# Nanobody variants against a Chryseobacterium cupin domain-containing protein

Target sequence: MGKSYLAPLTSNKDVNVPLSNVTFEPGCRNNWHSHTGGQLLIVVGGEGLYQERGKPVRRLKPGDIVEIAPNVEHWHGATADNWFSHLATNGNPQTNQNIWLEAVSDEEFAEANKK

Starting nanobody, numbered sequentially along the chain: QVQLVESGGGSVQAGGSLRLSCAASGSISSFDQIGWYRQAPGKQRELVAAILSSGGTYYADFVKGRFTISRDNAKNTVYLQMNSLKPEDTAVYYCKAINERPRRPGELLSYWGQGTQVTVSS

Predicted complex (target, then binder):
Amino acid sequence: MGKSYLAPLTSNKDVNVPLSNVTFEPGCRNNWHSHTGGQLLIVVGGEGLYQERGKPVRRLKPGDIVEIAPNVEHWHGATADNWFSHLATNGNPQTNQNIWLEAVSDEEFAEANKK
Amino acid sequence: QVQLVESGGGSVQAGGSLRLSCAASGSISSFDQIGWYRQAPGKQRELVAAILSSGGTYYADFVKGRFTISRDNAKNTVYLQMNSLKPEDTAVYYCKAINERPRRPGELLSYWGQGTQVTVSS
Repeated sequence: MGKSYLAPLTSNKDVNVPLSNVTFEPGCRNNWHSHTGGQLLIVVGGEGLYQERGKPVRRLKPGDIVEIAPNVEHWHGATADNWFSHLATNGNPQTNQNIWLEAVSDEEFAEANKK
Repeated sequence: QVQLVESGGGSVQAGGSLRLSCAASGSISSFDQIGWYRQAPGKQRELVAAILSSGGTYYADFVKGRFTISRDNAKNTVYLQMNSLKPEDTAVYYCKAINERPRRPGELLSYWGQGTQVTVSS
């Protein structure tokens, strides 16, 4: 599972849009999870994978925006071959809670990488 | 470093109840999530229920309405009350505690207990 890196970009609580850059090494992905406040991903580099529970995987490229609805189970990360970098901000950031589920198996990940 | 010890498993007839306990060696309020997973023979572990540091709870669809997760911070213990048990609930039940890593999103510090057997006979 490689490493991921977070760089917080904002700190002004009155603006209340906490924004971070997140970068994944090739093959790195997070667990299945959900956000009670939802989340926006804004792809800025590389090539990523995003999948909601029960739905097909979506490949991501720079310029893509992913709107993740509250409580939707999903995962995302880099493809096996490329770095992936995105901006992220959670909806309702003062009350948002994350719920972490199972890891994305090597079999699921290999299937997700198929073009 | 953190130890989790499950107890309360056993054998029960269908329709019966059991209460599982997960005692932590440290403060349970310091974890972002503590939950129960189960593993039936030949199957992968699956999340059953979780309680968040805020007190919010999550239940898998298959157990919703029959099981209740709760915690006692003074005893550093998380409970799973299991009612209306079915033979399909037969599994080893594991406690898991999670801390998020703010500088490495999606990378979790997690700890597992050794499990407690639950057997439900028809």

All structures and binding effects here are a model's presumably sensible estimates, not measurements.

## Leu52→Met and Tyr58→Arg

What follows from placing methionine at 52 and arginine at 58, both in the binder's CDR2?

Prediction: The variant is computed to be strongly unfavorable. Originally, Leu52 rests against target Gln97 and Ile99, while Tyr58 covers target Ile99 and Leu101 and hydrogen-bonds to Glu73. The variant cannot be placed reliably. Charged arginine may suit this greasy patch poorly, but neither replacement is tested alone. The starting design remains the incumbent.

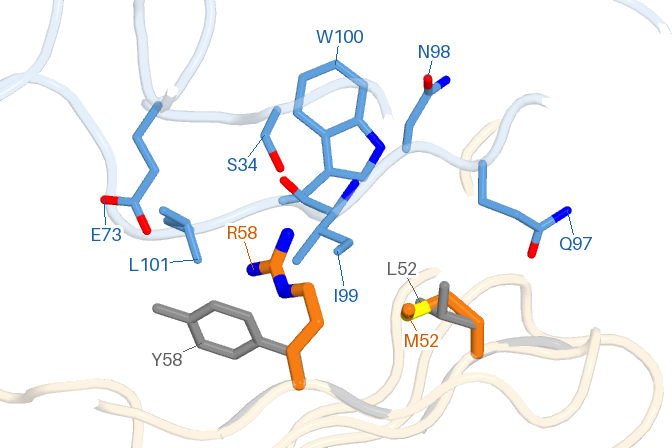
Tyr58→Arg and Leu52→Met overlaid on the earlier pose near target Glu73, Gln97, Ile99 and Leu101, with old side chains gray, new ones orange and target residues blue. Here and below, any dashes link polar atoms that lie close in one sampled model; some don't hold up in repeat predictions, and the text doesn't count them.

## Glu100→Asp and Leu108→Phe

How does CDR3 respond to a shorter acid at 100 and an aromatic ring at 108?

Prediction: The pair is expected to enhance affinity and becomes the incumbent. Binder Asp100 keeps glutamate's hydrogen bonds to target Asn98 and Trp100 and now also packs against Asn98. Phe108 lies on that tryptophan, as leucine did. Binder Pro105 gains contact with target Ala7, and binder Gly106 forms a backbone hydrogen bond with target Leu6. The loop may fit more snugly, though the credit cannot be divided.

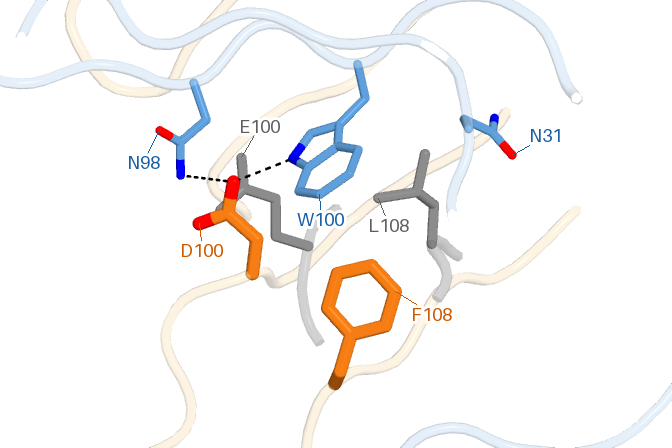
Glu100→Asp and Leu108→Phe beside target Asn98 and Trp100.

## Pro102→Tyr

What does tyrosine do in place of proline at CDR3 position 102?

Prediction: It underperforms in silico and is dropped. Proline sits against target Leu6, whereas tyrosine finds no lasting partner. Binder Pro105 leaves target Ala7, and Gly106 switches its backbone bond from target Leu6 to Ser4. Proline's rigid ring may help shape the loop.

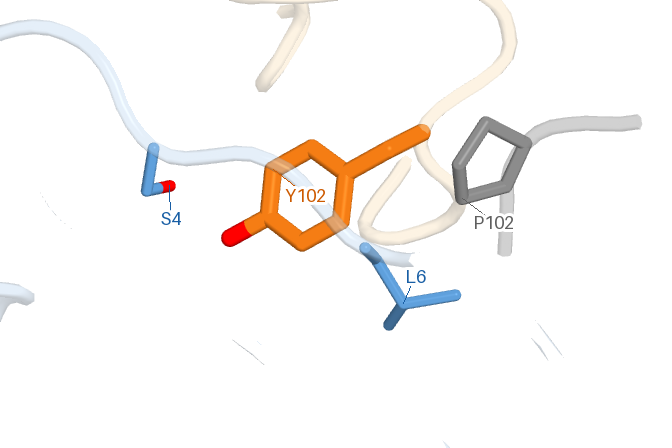
Pro102→Tyr near target Ser4 and Leu6, with the old binder overlaid on the new pose.

## Gln33→Phe, Leu52→Gly and Arg104→Leu

What happens with phenylalanine at 33 in CDR1, glycine at 52 in CDR2 and leucine at 104 in CDR3?

Prediction: This combination is predicted to be very harmful, so the incumbent stays. No dependable pose emerges. Phenylalanine cannot reproduce Gln33's side-chain hydrogen bond to the backbone of target Trp100, and glycine has no side chain to cover target Gln97 and Ile99. Arg104 only grazes target Leu6 and Pro8, making the other two replacements likelier causes.

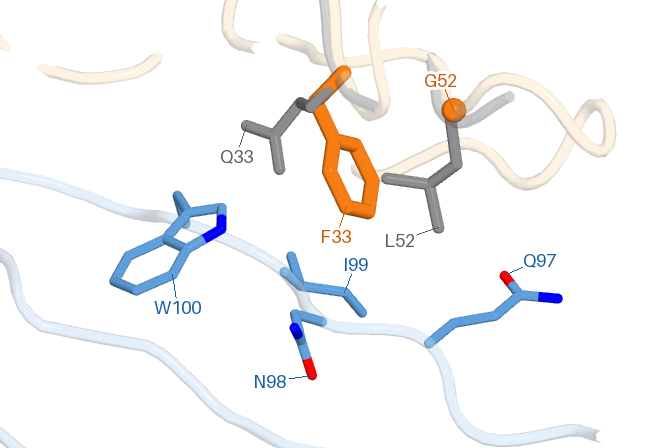
Gln33→Phe and Leu52→Gly overlaid on the earlier pose by target Gln97, Ile99 and Trp100.

## Leu52→Phe, Asp100→Tyr and Arg104→His

How do three rings fare: phenylalanine at 52, tyrosine at 100 and histidine at 104?

Prediction: Together they are expected to reduce affinity, and none is kept. Phe52 retains leucine's partners, target Gln97 and Ile99. Tyr100 packs on target Trp100 but lacks aspartate's hydrogen bonds to it and to Asn98. The binder shifts: His104 reaches target Tyr5 and the Ser4 backbone, while binder Tyr37 loses its bond to the target Leu101 backbone and binder Ile98 leaves Trp100. The new contacts apparently do not make up for those lost.

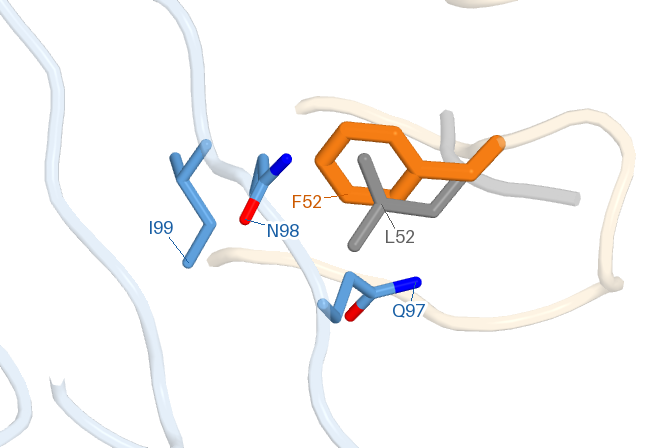
Leu52→Phe beside target Gln97, Asn98 and Ile99.

## Leu52→Phe

What does phenylalanine at 52 do by itself?

Prediction: It outperforms the incumbent by a wide margin in silico and takes its place. The partners are still target Gln97 and Ile99, and binder Phe108 even loses contact with target Trp100, so the contacts alone do not explain the gain. A broad, flat ring may cover this surface more fully than leucine. The previous setback thus probably arises from Tyr100, His104 or their combination with Phe52.

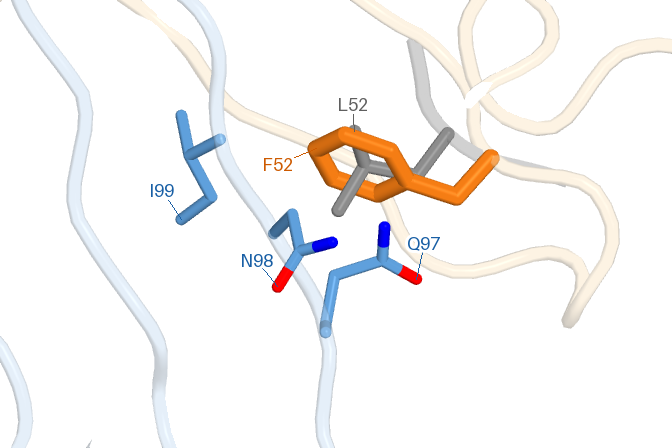
Leu52→Phe against target Gln97 and Ile99.

## Asp32→Arg and Ile98→Val

What comes of reversing the charge at CDR1 position 32 while trimming CDR3 position 98 to valine?

Prediction: The result is computed to be markedly unfavorable, and the incumbent stands. Asp32 only brushes target Gln97, and arginine does little more near Asn96 and Asn98. Valine, a carbon smaller, scarcely reaches target Trp100, where isoleucine packs. Binder Gln33 also loses its hold on Trp100, and Tyr37 its bond to the target Leu101 backbone. Either replacement could be loosening this cluster.

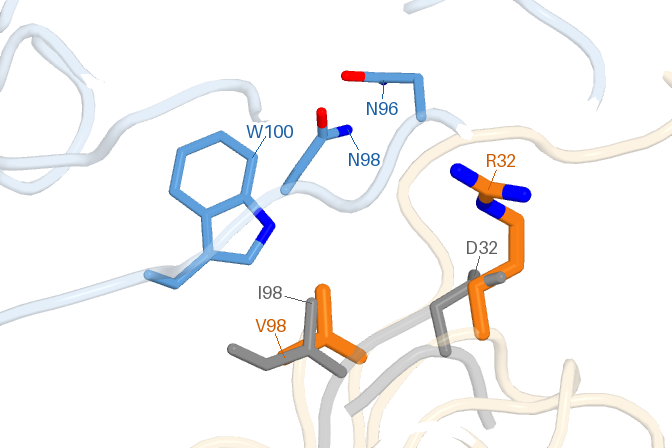
Asp32→Arg and Ile98→Val near target Asn96, Asn98 and Trp100.

## Tyr58→His and Arg104→Trp

How does the binder take histidine at 58 in CDR2 with tryptophan at 104 in CDR3?

Prediction: The pair is predicted to be harmless but no real help, so the incumbent is retained. The smaller His58 keeps target Ile99 and gives up Leu101. Trp104, like arginine, merely skims target Leu6 and Pro8. Both positions seem to allow some latitude, unless opposing effects cancel.

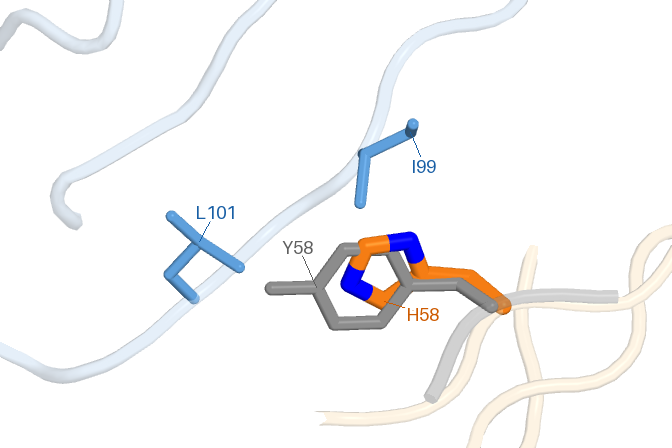
Tyr58→His beside target Ile99 and Leu101.

## Arg101→Tyr

What is the effect of tyrosine at CDR3 position 101?

Prediction: This replacement is expected to reduce affinity and is set aside. Arginine hydrogen-bonds to the backbone of target Asn96. Tyrosine instead bonds to target Ser4 and packs on Leu6, while binder Phe108 regains target Trp100. The exchange may be a poor one, but the contacts do not show why.

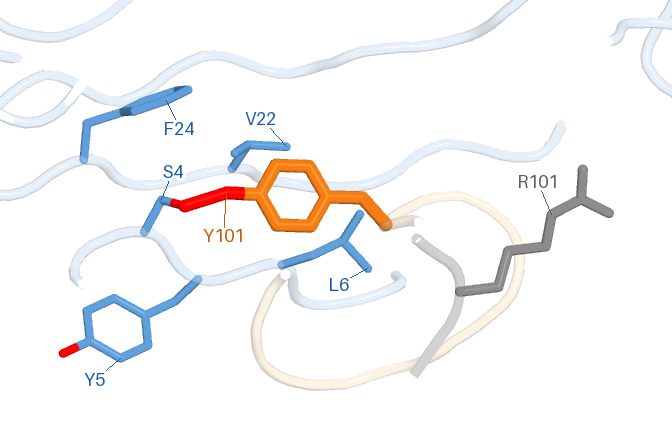
Arg101→Tyr near target Ser4, Tyr5 and Leu6, with the old binder overlaid on the new pose.

## Pro102→Tyr with Phe52 present

How does tyrosine at 102 behave now that the incumbent carries Phe52?

Prediction: It underperforms badly in silico and is discarded. Proline's packing on target Leu6 gives way to a glancing touch on Pro8. Binder Tyr37, Arg101 and Pro105 lose their respective packing on target Leu101, bond to Asn96 and packing on Ala7, suggesting a disturbance that spreads beyond the loop.

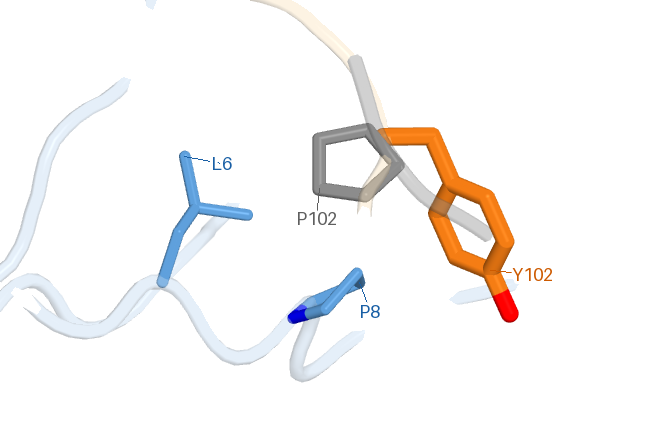
Pro102→Tyr near target Leu6 and Pro8.

## Asp100→Ser

What happens when serine stands in for the binder's Asp100 in CDR3?

Prediction: Serine is predicted to be highly harmful, leaving the incumbent in place. Aspartate hydrogen-bonds to and packs against target Asn98 and Trp100, whereas the serine variant has no trustworthy pose. Glutamate makes these bonds and tyrosine does not, so a carboxylate probably anchors the loop in a way a hydroxyl cannot.

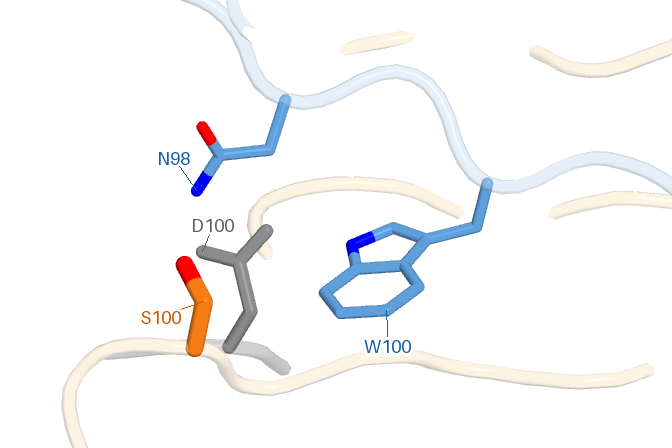
Asp100→Ser beside target Asn98 and Trp100.

## Pro105→Trp

How does a large indole ring fare at CDR3 position 105?

Prediction: Tryptophan is computed to be unfavorable and is not adopted. It keeps proline's contact with target Ala7 and adds Tyr5, and binder Phe108 returns to target Trp100. However, binder Asp100 stops packing against target Asn98. The bulk may unsettle the loop at a cost that outweighs the extra contact.

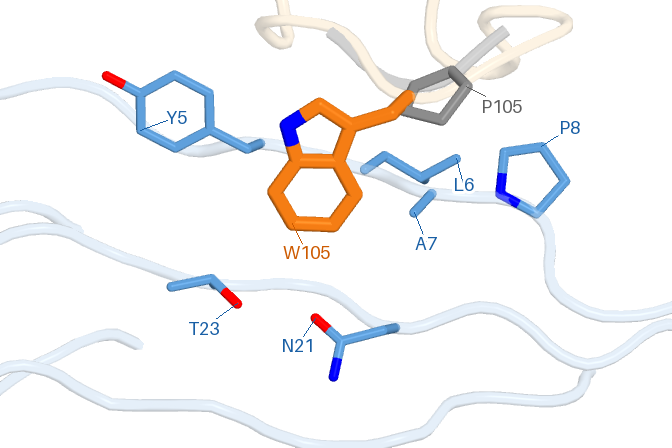
Pro105→Trp near target Tyr5, Ala7 and Pro8.

## Arg103→Trp and Phe108→Tyr

What do tryptophan at 103 and tyrosine at 108 bring to CDR3?

Prediction: A large drop in affinity is expected, and both are dropped. Position 103 stays marginal, grazing target Leu6 instead of Pro8. Phe108's backbone hydrogen bond with target Ser4 dwindles to a faint touch with tyrosine. The pose moves, separating binder Tyr37 from target Leu101 and breaking Arg101's bond to target Asn96. Either replacement could drive the shift.

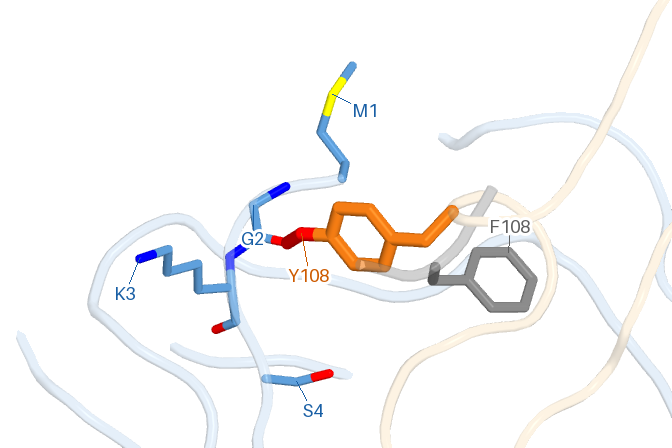
Phe108→Tyr near target Lys3 and Ser4, with the old binder overlaid on the new pose.

## Asp32→Tyr, Ser54→Leu and Phe108→Ser

What results from tyrosine at 32 in CDR1, leucine at 54 in CDR2 and serine at 108 in CDR3?

Prediction: The trio falls far behind the incumbent in silico and is rejected. It has no credible pose. Asp32 and Ser54 lie just at the edge of target Gln97, where larger hydrophobic groups might crowd a polar surface. Serine could still make Phe108's backbone bond to target Ser4, but offers little nonpolar bulk. The cause remains unresolved.

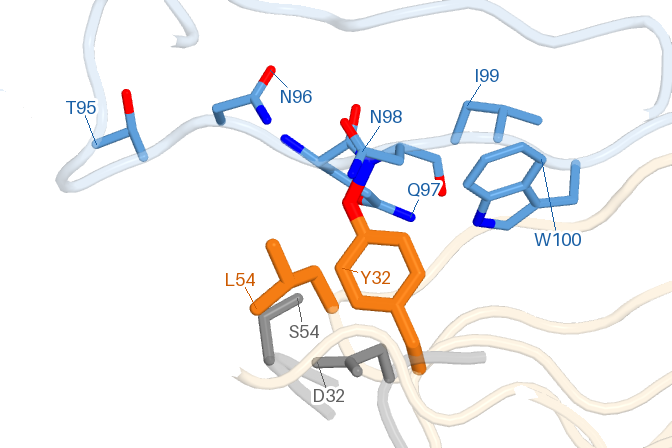
Asp32→Tyr and Ser54→Leu near target Asn96, Gln97 and Asn98.

## Asp32→Leu, Phe52→Ser and Gly106→Met

How does the binder respond to leucine at 32, serine at 52 and methionine at 106, one in each CDR?

Prediction: These replacements are computed to be severely unfavorable, and the incumbent holds. The complex cannot be modelled with confidence. Asp32 has only slight contact with target Gln97 to lose, but serine removes the ring covering Gln97 and Ile99. Methionine adds bulk where Gly106 bonds to the backbone of target Leu6. Either of those two changes could plausibly suffice.

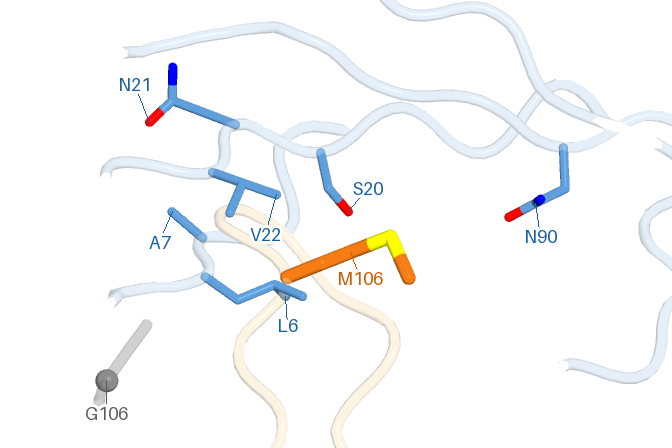
Gly106→Met overlaid on the earlier pose near target Leu6, Ala7 and Val22.

## Pro102→Ala

What does a small side chain, alanine, do at 102?

Prediction: Alanine is predicted to be very harmful and is not kept. It preserves packing on target Leu6 and adds Pro8, while binder Phe108 regains target Trp100 and Arg101 loses its bond to target Asn96. These changes hardly account for so large a decline. With both tyrosine and alanine faring poorly, proline's restraint on the backbone is the likelier asset.

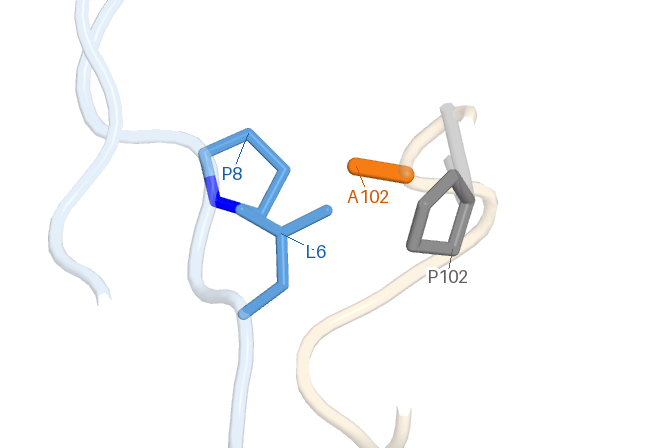
Pro102→Ala beside target Leu6 and Pro8.

## Arg104→Thr, Pro105→Ala and Phe108→Leu

What happens when three CDR3 side chains shrink, to threonine at 104, alanine at 105 and leucine at 108?

Prediction: The variant outperforms the incumbent in silico and replaces it. Thr104 stays on the fringe of target Leu6 and Pro8, and Ala105 keeps proline's contact with target Ala7. Leu108 retains the backbone bond to target Ser4 and adds packing on Ser4, Tyr5 and Leu6, although binder Arg101 lets go of target Asn96. Smaller side chains may let the loop settle along this strand, but no single replacement can be credited.

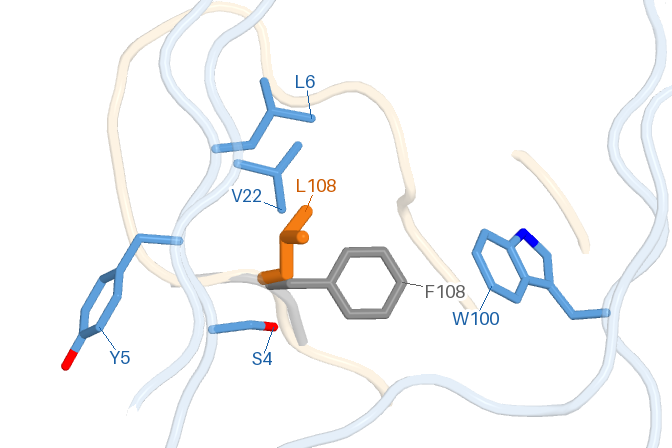
Phe108→Leu near target Ser4, Tyr5 and Leu6.

## Phe52→Leu, Ala105→Gln and Gly106→Tyr

What follows from restoring leucine at 52 while placing glutamine at 105 and tyrosine at 106?

Prediction: The combination is expected to reduce affinity sharply, so the incumbent is unchanged. Leu52 still meets target Gln97 and Ile99 but undoes an earlier large predicted gain. Gln105 packs on target Tyr5 instead of Ala7. Tyr106 packs on target Tyr5 and Leu6, and its backbone bond moves from Leu6 to Ser4. As the pose shifts, binder Glu107 leaves target Lys3 and Tyr5, and Gln44 loses the target Ala103 backbone. Added bulk may push CDR3 out of register.

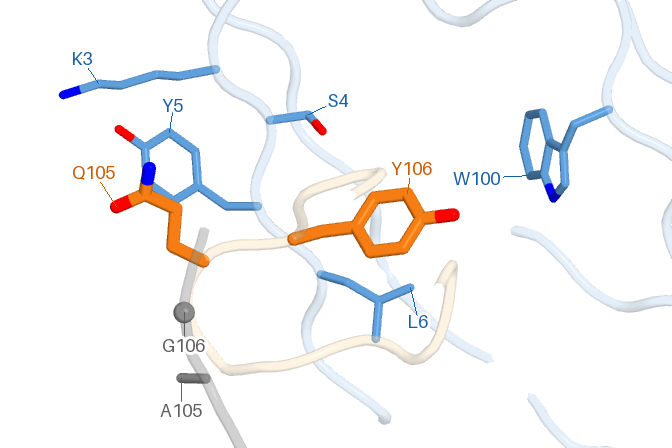
Gly106→Tyr and Ala105→Gln near target Ser4, Tyr5 and Leu6, with the old binder overlaid on the new pose.

## What this target wants from a binder

The best design carries Leu52→Phe, Glu100→Asp, Arg104→Thr and Pro105→Ala, with position 108 back at leucine. It far outperforms the starting nanobody in silico, and its interface is modelled with confidence.

Final sequence: QVQLVESGGGSVQAGGSLRLSCAASGSISSFDQIGWYRQAPGKQRELVAAIFSSGGTYYADFVKGRFTISRDNAKNTVYLQMNSLKPEDTAVYYCKAINDRPRTAGELLSYWGQGTQVTVSS

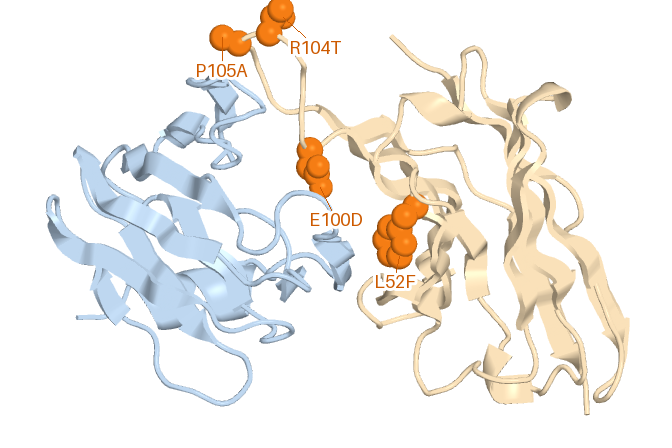
The final complex, with the target pale blue, the binder pale orange and side chains that differ from the start as orange spheres.

The predictions favor a binder that grips two stretches of the target. Along target Gln97 to Leu101, they favor phenylalanine at binder position 52, over Gln97 and Ile99, and a carboxylate at 100, bonding to Asn98 and Trp100. Binder Gln33 and Tyr37 supply hydrogen bonds to the target backbone, Ser54 bonds to target Gln97, and Ile98, Leu47 and Tyr58 provide packing across target Ile99 to Leu101.

Along target Lys3 to Ala7, they favor a compact CDR3, with proline at 102 against Leu6 and a small residue at 105 against Ala7. Binder Gly106 and Leu108 pair with the target backbone, while the side chains of Glu107 and Leu108 pack along this stretch. Position 104 appears comparatively permissive.

The predictions argue against replacing Pro102, removing the acid at 100, shrinking Phe52, or putting tyrosine at 101 or bulk at 105. Enlarging Gly106 also looks risky, although it is tested only alongside other replacements. Extra contacts are a poor guide when they come with a displaced loop or lost anchoring bonds.